# Nanobody mutants against ribosome-binding factor A

The target was ribosome-binding factor A from Myxococcota, possibly a single domain of it: MREERDGGHRHLRLQELVLEELQSLLRDDITDPALVDVEIGAVVLSPDYRHARVHFSLRTPLALGHAAGNPATEAALRGSAERALTRATPFLRARLAEAIDMKRVPELRFVFDGVASSG

Starting nanobody, numbered sequentially along the chain: QVQLVESGGGLVQAGGSLRLSCAASGNLADFSIVGWYRQTPGSQRELVATIVIALGDAAGNTNYVDSVKGRFTISGDNAKNTVYLQMSSLKPEDTAVYYCNLIQRYYRDRDAEDYWGQGTQVTVSS

Co-folded model of the target and the binder:
């Protein structure tokens, strides 16, 4: 099967590769406990590939029952996750550079998509 | 096992201040959610303030319910395994039993642990 040189297909393919790599890194390689409930749901690359919006959500563990759904707790968890993602960014970008053939590694911007509904 | 020991409650005049402490001991995890809750007779426990404490994030991430914003401050001292609730500008409606709750987690899945203290009475006289 021959790979197409269409710029639209490459853009979508790179988004998928970045998404899959970030999901793998959070699952397998990052040990920061503040990231244990973070799930990456989407990556949107800017047209010039300089920036990636990385959409994340927080999984609500069953043990948080009485705390789940409380806006103050969710805000504090969001802040903890955002600071942890910021701390991890140099590692994440280095691993993206190693794993994906791309001309430049985008700057990562994390976008919070909320707390997952109770499961 | 984790034990939580609350202290600092008592009787105070309106406008006054109190500092509650929640000291944790036992097998403490590197990620915890600590909340101060309060309860009046006939009501459910209500969250007042929360702090998320993670290894490597000494300041923690805090939030408050609207009724105490600007008056109460939650903070942690990781060296002492203690979380504080500094209460200022106290009002009679702040009268309640205050409880410390700790939720901690070692593993990615569902093994969070949930602990409560015995509670400490705060009474604010008019």
């Amino acid at each position: 099967m021959r790979e197409e040189r269409d710029g639209g297909h490459r853009h979508l393919r790179l988004q998928e590769l970045v998404l899959e790599e970030l999901q793998s890194l959070l699952r397998d390689d990052i040990t920061d406990p503040a990231l244990v409930d973070v799930e990456i749901g989407a990556v949107v690359l800017s047209p010039d590939y300089r920036h990636a919006r990385v959409h994340f959500s927080l999984r609500t563990p069953l043990a948080l029952g009485h705390a789940a759904g409380n806006p103050a707790t969710e805000a504090a968890l969001r802040g903890s996750a955002e600071r942890a993602l910021t701390r991890a960014t140099p590692f994440l970008r280095a691993r993206l550079a190693e794993a994906i053939d791309m001309k430049r590694v985008p700057e990562l911007r994390f976008v919070f998509d909320g707390v997952a509904s109770s499961g | 096992q984790v034990q939580l020991v609350e202290s600092g409650g008592g009787l105070v005049q309106a406008g006054g201040s109190l500092r509650l402490s929640c000291a944790a001991s036992g097998n403490l995890a590197d990620f915890s959610i600590v909340g101060w809750y309060r309860q009046t007779p006939g009501s459910q426990r209500e969250l007042v303030a929360t702090i998320v404490i993670a290894l490597g994030d000494a300041a923690g991430n805090t939030n408050y319910v609207d009724s105490v914003k600007g008056r109460f401050t939650i903070s942690g001292d990781n060296a002492k395994n203690t979380v504080y609730l500094q209460m200022s500008s106290l009002k009679p409606e702040d009268t309640a039993v205050y409880y410390c709750n700790l939720i901690q987690r070692y593993y990615r899945d569902r093994d969070a642990e949930d602990y409560w203290g015995q509670g400490t009475q705060v009474t604010v006289s008019s």

All structures and outcomes below were computed, and none was confirmed by experiment.

Mutant 1. The nanobody received Phe31Leu, Asp57Ala and Arg108Lys. Phe31 in CDR1 had packed against target Pro33, Ala34 and Leu77, Asp57 in CDR2 had formed salt bridges with target Arg83 and Arg87, and Arg108 in CDR3 had only grazed the surface. Predicted affinity was essentially unchanged, so the starting design remained the parent sequence. Leu31 and Lys108 made faint contacts and the salt bridges disappeared. A new hydrogen bond from the nanobody's Ala59 backbone to target Arg83 may have offset some of the loss.

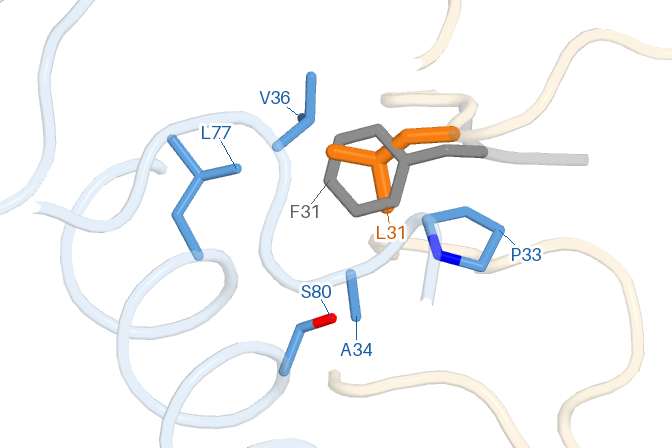
Phe31Leu beside target Pro33, Ala34 and Leu77, with the old side chain gray, the new one orange and target residues blue. These views use one predicted model apiece and draw its polar contacts as dashes; the discussion ignores those that don't recur across predictions.

Mutant 2. Gly56Asn in CDR2 and Tyr107Gly in CDR3 replaced residues that had brushed target Arg87 and Val36, respectively. The modelled interaction got stronger, and this became the parent sequence. Asn56 packed against target Asp32, and the nanobody's Arg105 gained a hydrogen bond to the backbone of target Pro33. Glycine may have let CDR3 settle differently, but neither mutation was tested alone.

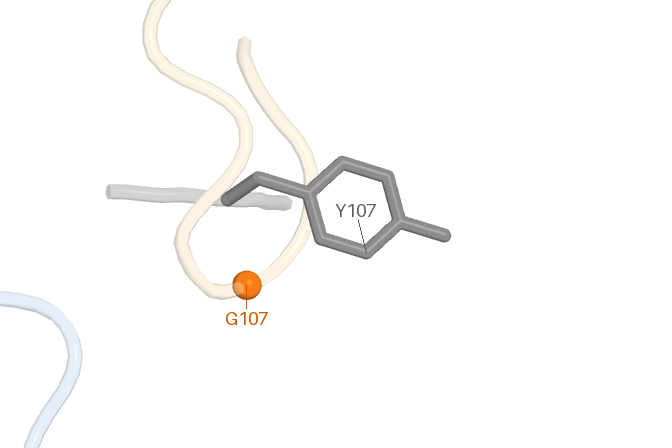
Tyr107Gly, with no target residue close enough to be drawn.

Mutant 3. Val52Thr, Asp57Ser and Arg105Lys came together. Val52 in CDR2 had rested on target Ala76, Leu77 and Ser80, and Asp57 had paired with target Arg83 and Arg87. Arg105 had engaged target Pro33 and Val36 and formed a salt bridge with Asp37. The mutant underperformed badly in silico and was dropped. No reliable binding pose emerged. Putting a hydroxyl into a largely nonpolar contact while disturbing both sets of salt bridges was probably too much at once.

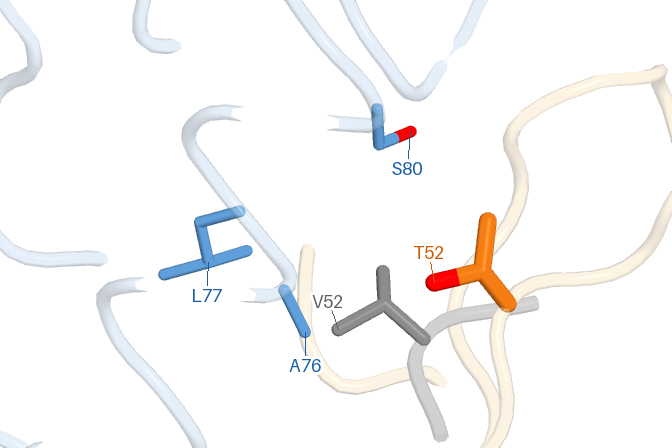
Val52Thr with target Ala76, Leu77 and Ser80.

Mutant 4. Val52Ile added one carbon to the side chain lying against target Ala76, Leu77 and Ser80. Predicted affinity was lower, and the parent sequence was kept. Ile52 reached the same three residues, but the nanobody's Gly60 and Asn61 lost their hydrogen bonds to target Arg83, and its Asp30 left target Pro33. Although new hydrogen bonds formed elsewhere, the extra bulk seemed to shift a closely fitted surface.

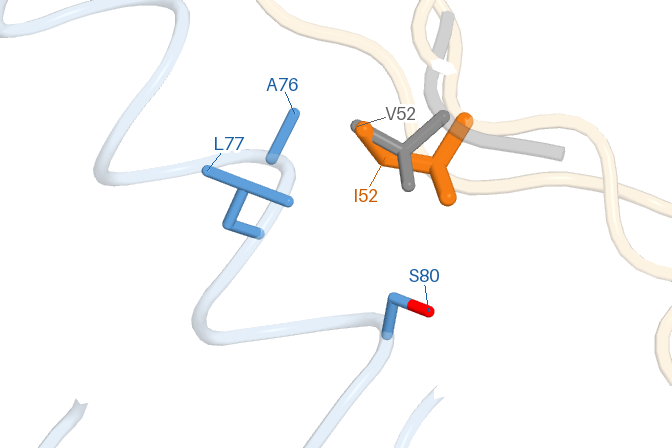
Val52Ile against target Ala76, Leu77 and Ser80.

Mutant 5. Phe31Val removed the ring that lay on target Pro33, Ala34 and Leu77, while Gly107Ser altered a position only loosely near target Val36. The predicted effect was negative, and neither mutation was retained. Val31 reached only Pro33, Ser107 added no firm contact, and Arg105 lost its hydrogen bond to the target backbone. Reduced nonpolar coverage or a less flexible CDR3 could have been responsible.

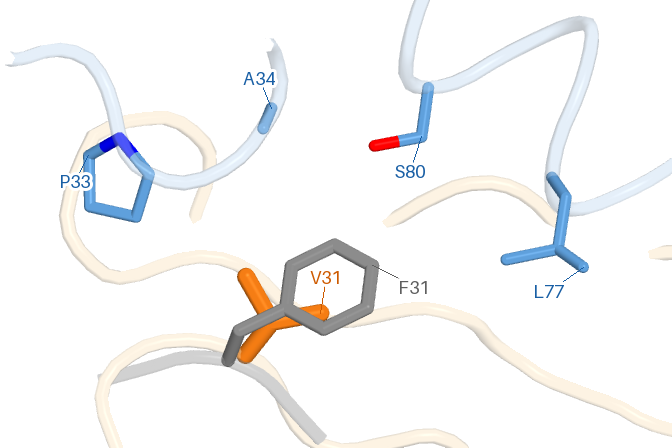
Phe31Val near target Pro33, Ala34, Leu77 and Ser80.

Mutant 6. Asp114Asn neutralized a CDR3 residue that had been hydrogen bonded to target His66. The modelled interaction got weaker, leaving the parent sequence in place. Asn114 bonded to the backbone of target Ala63 instead, while the nanobody's Asn61 and Arg105 lost hydrogen bonds to target Arg83 and Pro33. In this background, the new bond apparently did not make up for those given away.

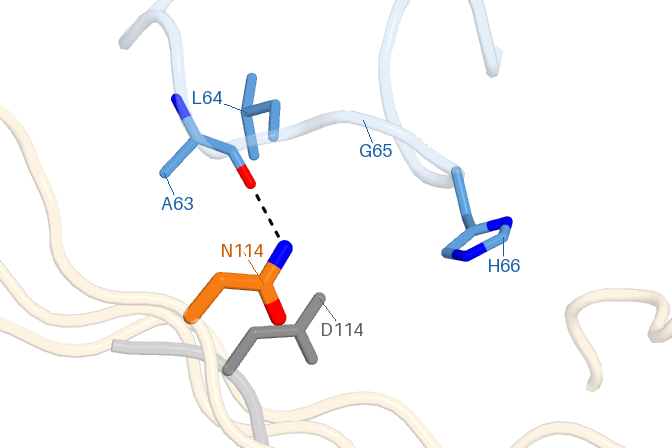
Asp114Asn alongside target Ala63, Leu64, Gly65 and His66.

Mutant 7. This mutant combined Ala29Gly in CDR1, Thr50Leu in CDR2 and Asp109Ser in CDR3. Thr50 had packed against target Ala72, whereas the other two had no stable contacts. It outperformed the parent sequence in silico and replaced it. Leu50 lay against target Thr73 and Ala76, Gly29 stayed clear of the target, and Ser109 skimmed target Val36. The nanobody's Phe31 lost contact with target Leu77. A longer nonpolar side chain on the helix was a plausible source of the gain, though it was not isolated.

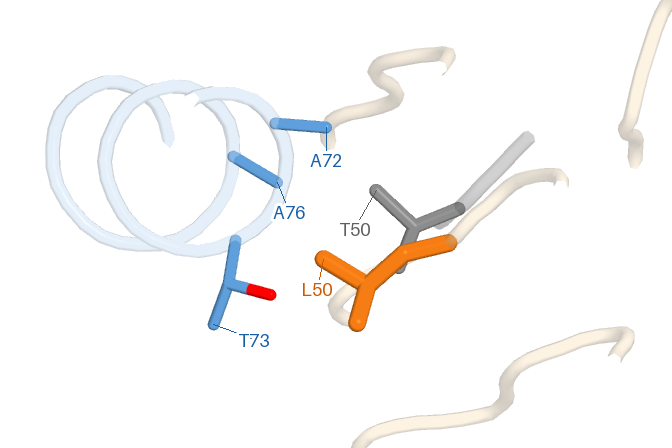
Thr50Leu with target Ala72, Thr73 and Ala76.

Mutant 8. The mutations were Asp30Leu in CDR1, and Asn101Ala and Arg110Phe in CDR3. Asp30 had packed against target Pro33, Asn101 had lightly touched target His66, and Arg110 had lain against target Arg59 despite their like charges. Predicted affinity was far lower, and the mutant was discarded. The complex could not be modelled with confidence, so contacts offered no explanation. Any benefit from removing the charge repulsion did not rescue this combination.

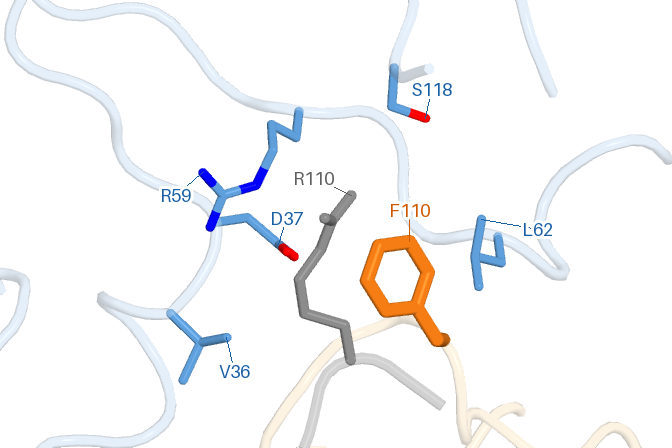
Arg110Phe laid onto the parent sequence's pose, near target Val36, Asp37 and Arg59.

Mutant 9. Asp57Thr removed the carboxylate paired with target Arg83 and Arg87, and Ala112Met enlarged a CDR3 residue at the edge of target Ala63. Together they were predicted to diminish binding and were not kept. Thr57 only grazed Arg87, Met112 found no firm packing, and neighboring contacts rearranged, with Leu50 leaving target Ala76. The missing salt bridges may have contributed, but mutant 1 had tolerated their loss, so they were unlikely to be the whole explanation.

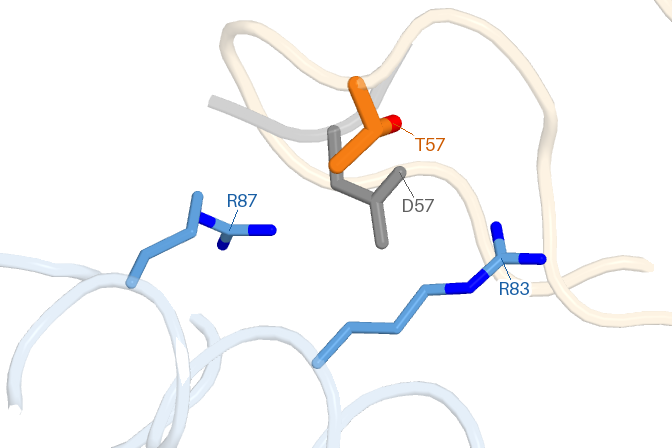
Asp57Thr facing target Arg83 and Arg87.

Mutant 10. Arg105Val and Asp114Val put nonpolar side chains into CDR3. Arg105 had contacted target Pro33, Val36 and Asp37, while Asp114 by now only skirted target Ala63 and His66. The mutant underperformed in silico, and the parent sequence stood. Neither valine packed well, and framework Trp116 lost target His66. The nanobody's Arg110 took over the salt bridge to Asp37, but this probably could not replace the combined packing and hydrogen bonding of Arg105.

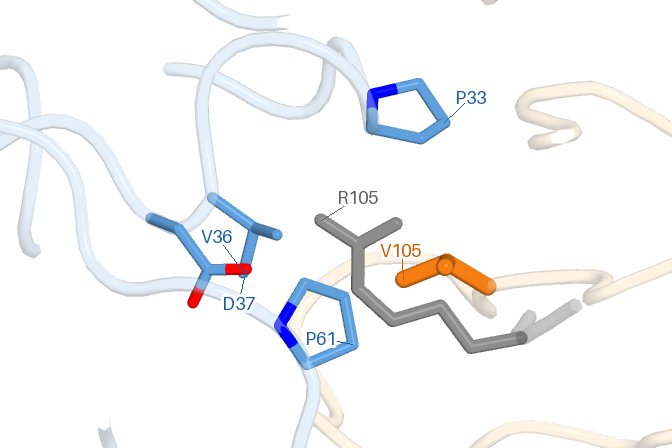
Arg105Val near target Pro33, Val36, Asp37 and Pro61.

Mutant 11. Ala54Ser added a hydroxyl to a CDR2 residue in slight contact with target Ala34. The predicted effect was neutral, and the mutation was not carried forward. Ser54 stayed peripheral, which likely explained the tolerance. The nanobody's Asn56 gained contacts with target Asp32 and Arg87, and Arg110 paired with target Asp37, without any net benefit.

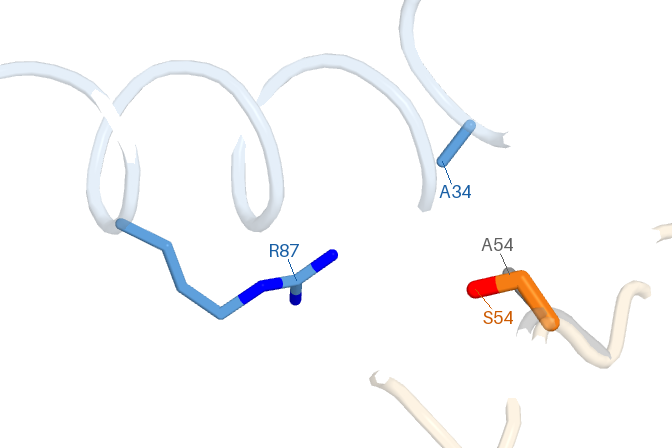
Ala54Ser with target Ala34 and Arg87.

Mutant 12. Leu50Gly and Val52Leu changed two CDR2 residues that together covered target Thr73, Ala76, Leu77 and Ser80. The modelled interaction got much weaker, and both were rejected. Gly50 made no stable contact, and Leu52 kept Leu77 and Ser80 but lost Ala76. The nanobody also lost contacts from Asp30, Leu47 and Gly60. Emptying one position while enlarging its neighbor probably spoiled the fit along this helix.

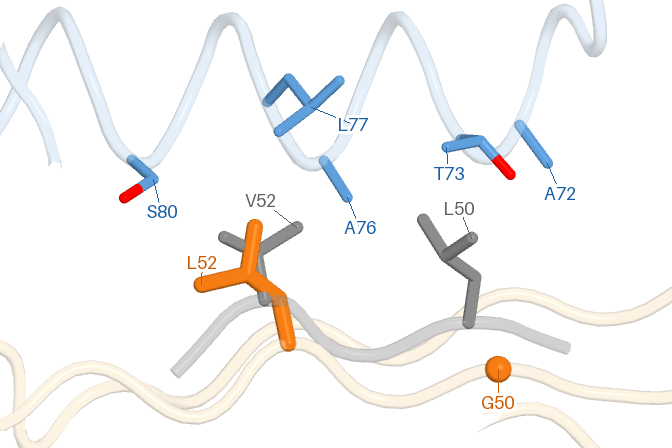
Val52Leu and Leu50Gly along target Ala72, Thr73, Ala76, Leu77 and Ser80.

Mutant 13. Phe31Tyr was combined with two reversions, Leu50Thr and Gly107Tyr. Phe31 had packed against target Pro33 and Ala34, Leu50 had covered target Thr73 and Ala76, and Gly107 had hardly reached the target. Predicted affinity was lower, so the parent sequence was unchanged. Tyr31 kept the ring's contacts, and Thr50 hydrogen bonded to Thr73 but left Ala76. Tyr107 bonded to the backbone of target Ile30 and packed on Thr31 and Pro33, while Arg105 lost its hold on target Pro33 and Val36. The new polar contacts may have displaced more useful ones.

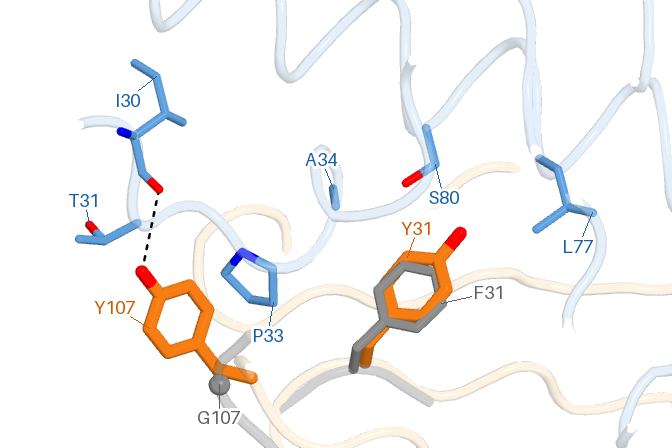
Phe31Tyr and Gly107Tyr near target Ile30, Thr31, Pro33 and Ala34.

Mutant 14. Asp114Asn was tried again, now in a parent sequence where Asp114 made only glancing contact with target Ala63 and His66. It was predicted to boost binding and was adopted. Asn114 packed against Ala63. The nanobody's Tyr37 and Ile103 gained packing on target Ala67 and Pro61, and Arg108 bonded to the backbone of target Asp28, although Trp116 left His66. Unlike in mutant 6, the aspartate had no hydrogen bond to give up, which may explain the opposite result.

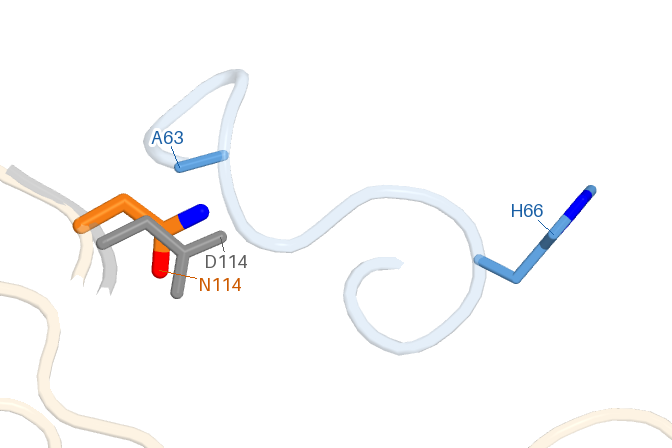
Asp114Asn beside target Ala63 and His66.

Mutant 15. Asp30Met and Asn114Met replaced polar residues that packed against target Pro33 and Ala63, respectively. The predicted effect was strongly negative, and the mutant was set aside. Each methionine kept the same partner, and the nanobody's Leu55 gained a backbone hydrogen bond to target Arg87. The contacts did not account for the decline.

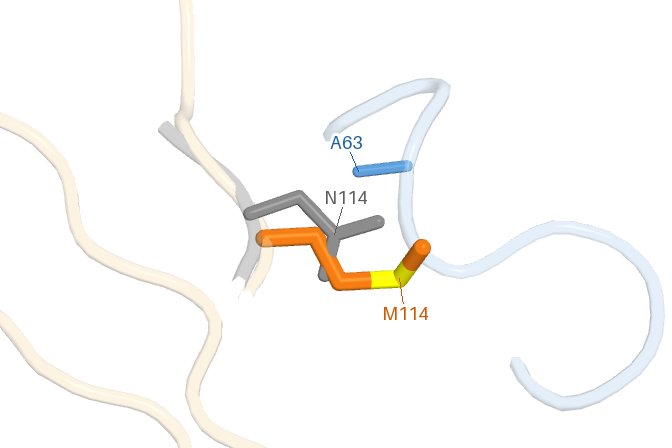
Asn114Met next to target Ala63.

Mutant 16. Ile33Thr in CDR1 was combined with Ile103Leu and Arg110Tyr in CDR3. Ile33 had packed against target Pro61, Leu64 and Leu77, Ile103 against target Pro61, Ala63 and Leu64, and Arg110 against target Arg59. Predicted affinity was much lower, and the parent sequence was retained. No dependable pose was found. Changing both isoleucines may have disrupted the nonpolar cluster around Leu64, though the aromatic residue at 110 could also have contributed.

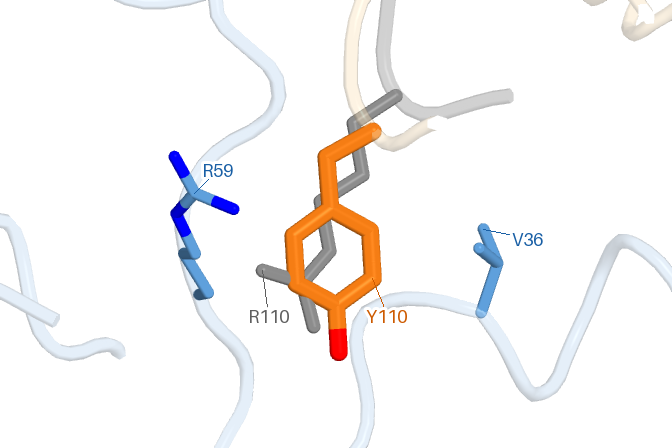
Arg110Tyr near target Val36 and Arg59.

The best design was mutant 14, which carried Ala29Gly, Thr50Leu, Gly56Asn, Tyr107Gly, Asp109Ser and Asp114Asn. It far outperformed the starting nanobody in silico, and its interface was predicted with confidence.

Final sequence: QVQLVESGGGLVQAGGSLRLSCAASGNLGDFSIVGWYRQTPGSQRELVALIVIALNDAAGNTNYVDSVKGRFTISGDNAKNTVYLQMSSLKPEDTAVYYCNLIQRYGRSRDAENYWGQGTQVTVSS

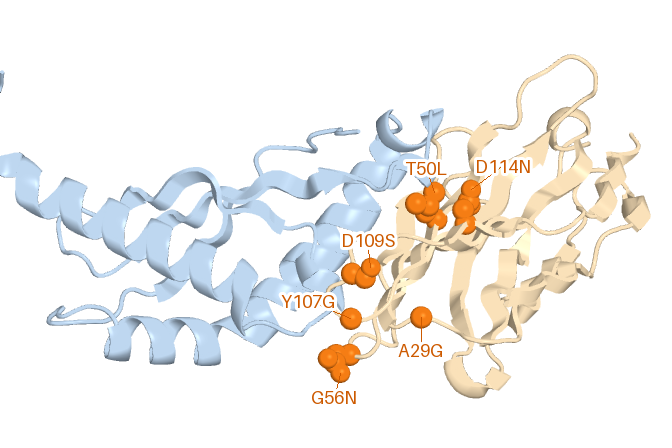
The final complex, with the target pale blue, the nanobody pale orange and side chains that differ from the start as orange spheres.

The predictions favored closely fitted nonpolar side chains along the target's Ala72 to Ser80 helix. On the nanobody, this meant leucine at 50 and valine at 52, where even isoleucine did worse, flanked by framework Asn61 and Asn63. The best design also kept Ile33 and Ile103 around target Pro61 and Leu64, and Phe31 on target Pro33 and Ala34. Among charged contacts, the models favored Arg105 opposite target Asp37 and Asp57 opposite target Arg83 and Arg87, although the latter was dispensable in one combination. Arg108 added hydrogen bonds to the target backbone at Arg27, Asp28 and Ile30. Glycine was favored at 107, and asparagine at 114 only in the background where aspartate no longer bonded to target His66.

The predictions argued against stripping the side chain from 50, enlarging 52 or replacing Arg105. Mutants with a nonpolar residue at 30 or an aromatic one at 110 also fared very poorly. Apart from the results at 52 and 114, these preferences rested on combined mutations and remained tentative for any single position.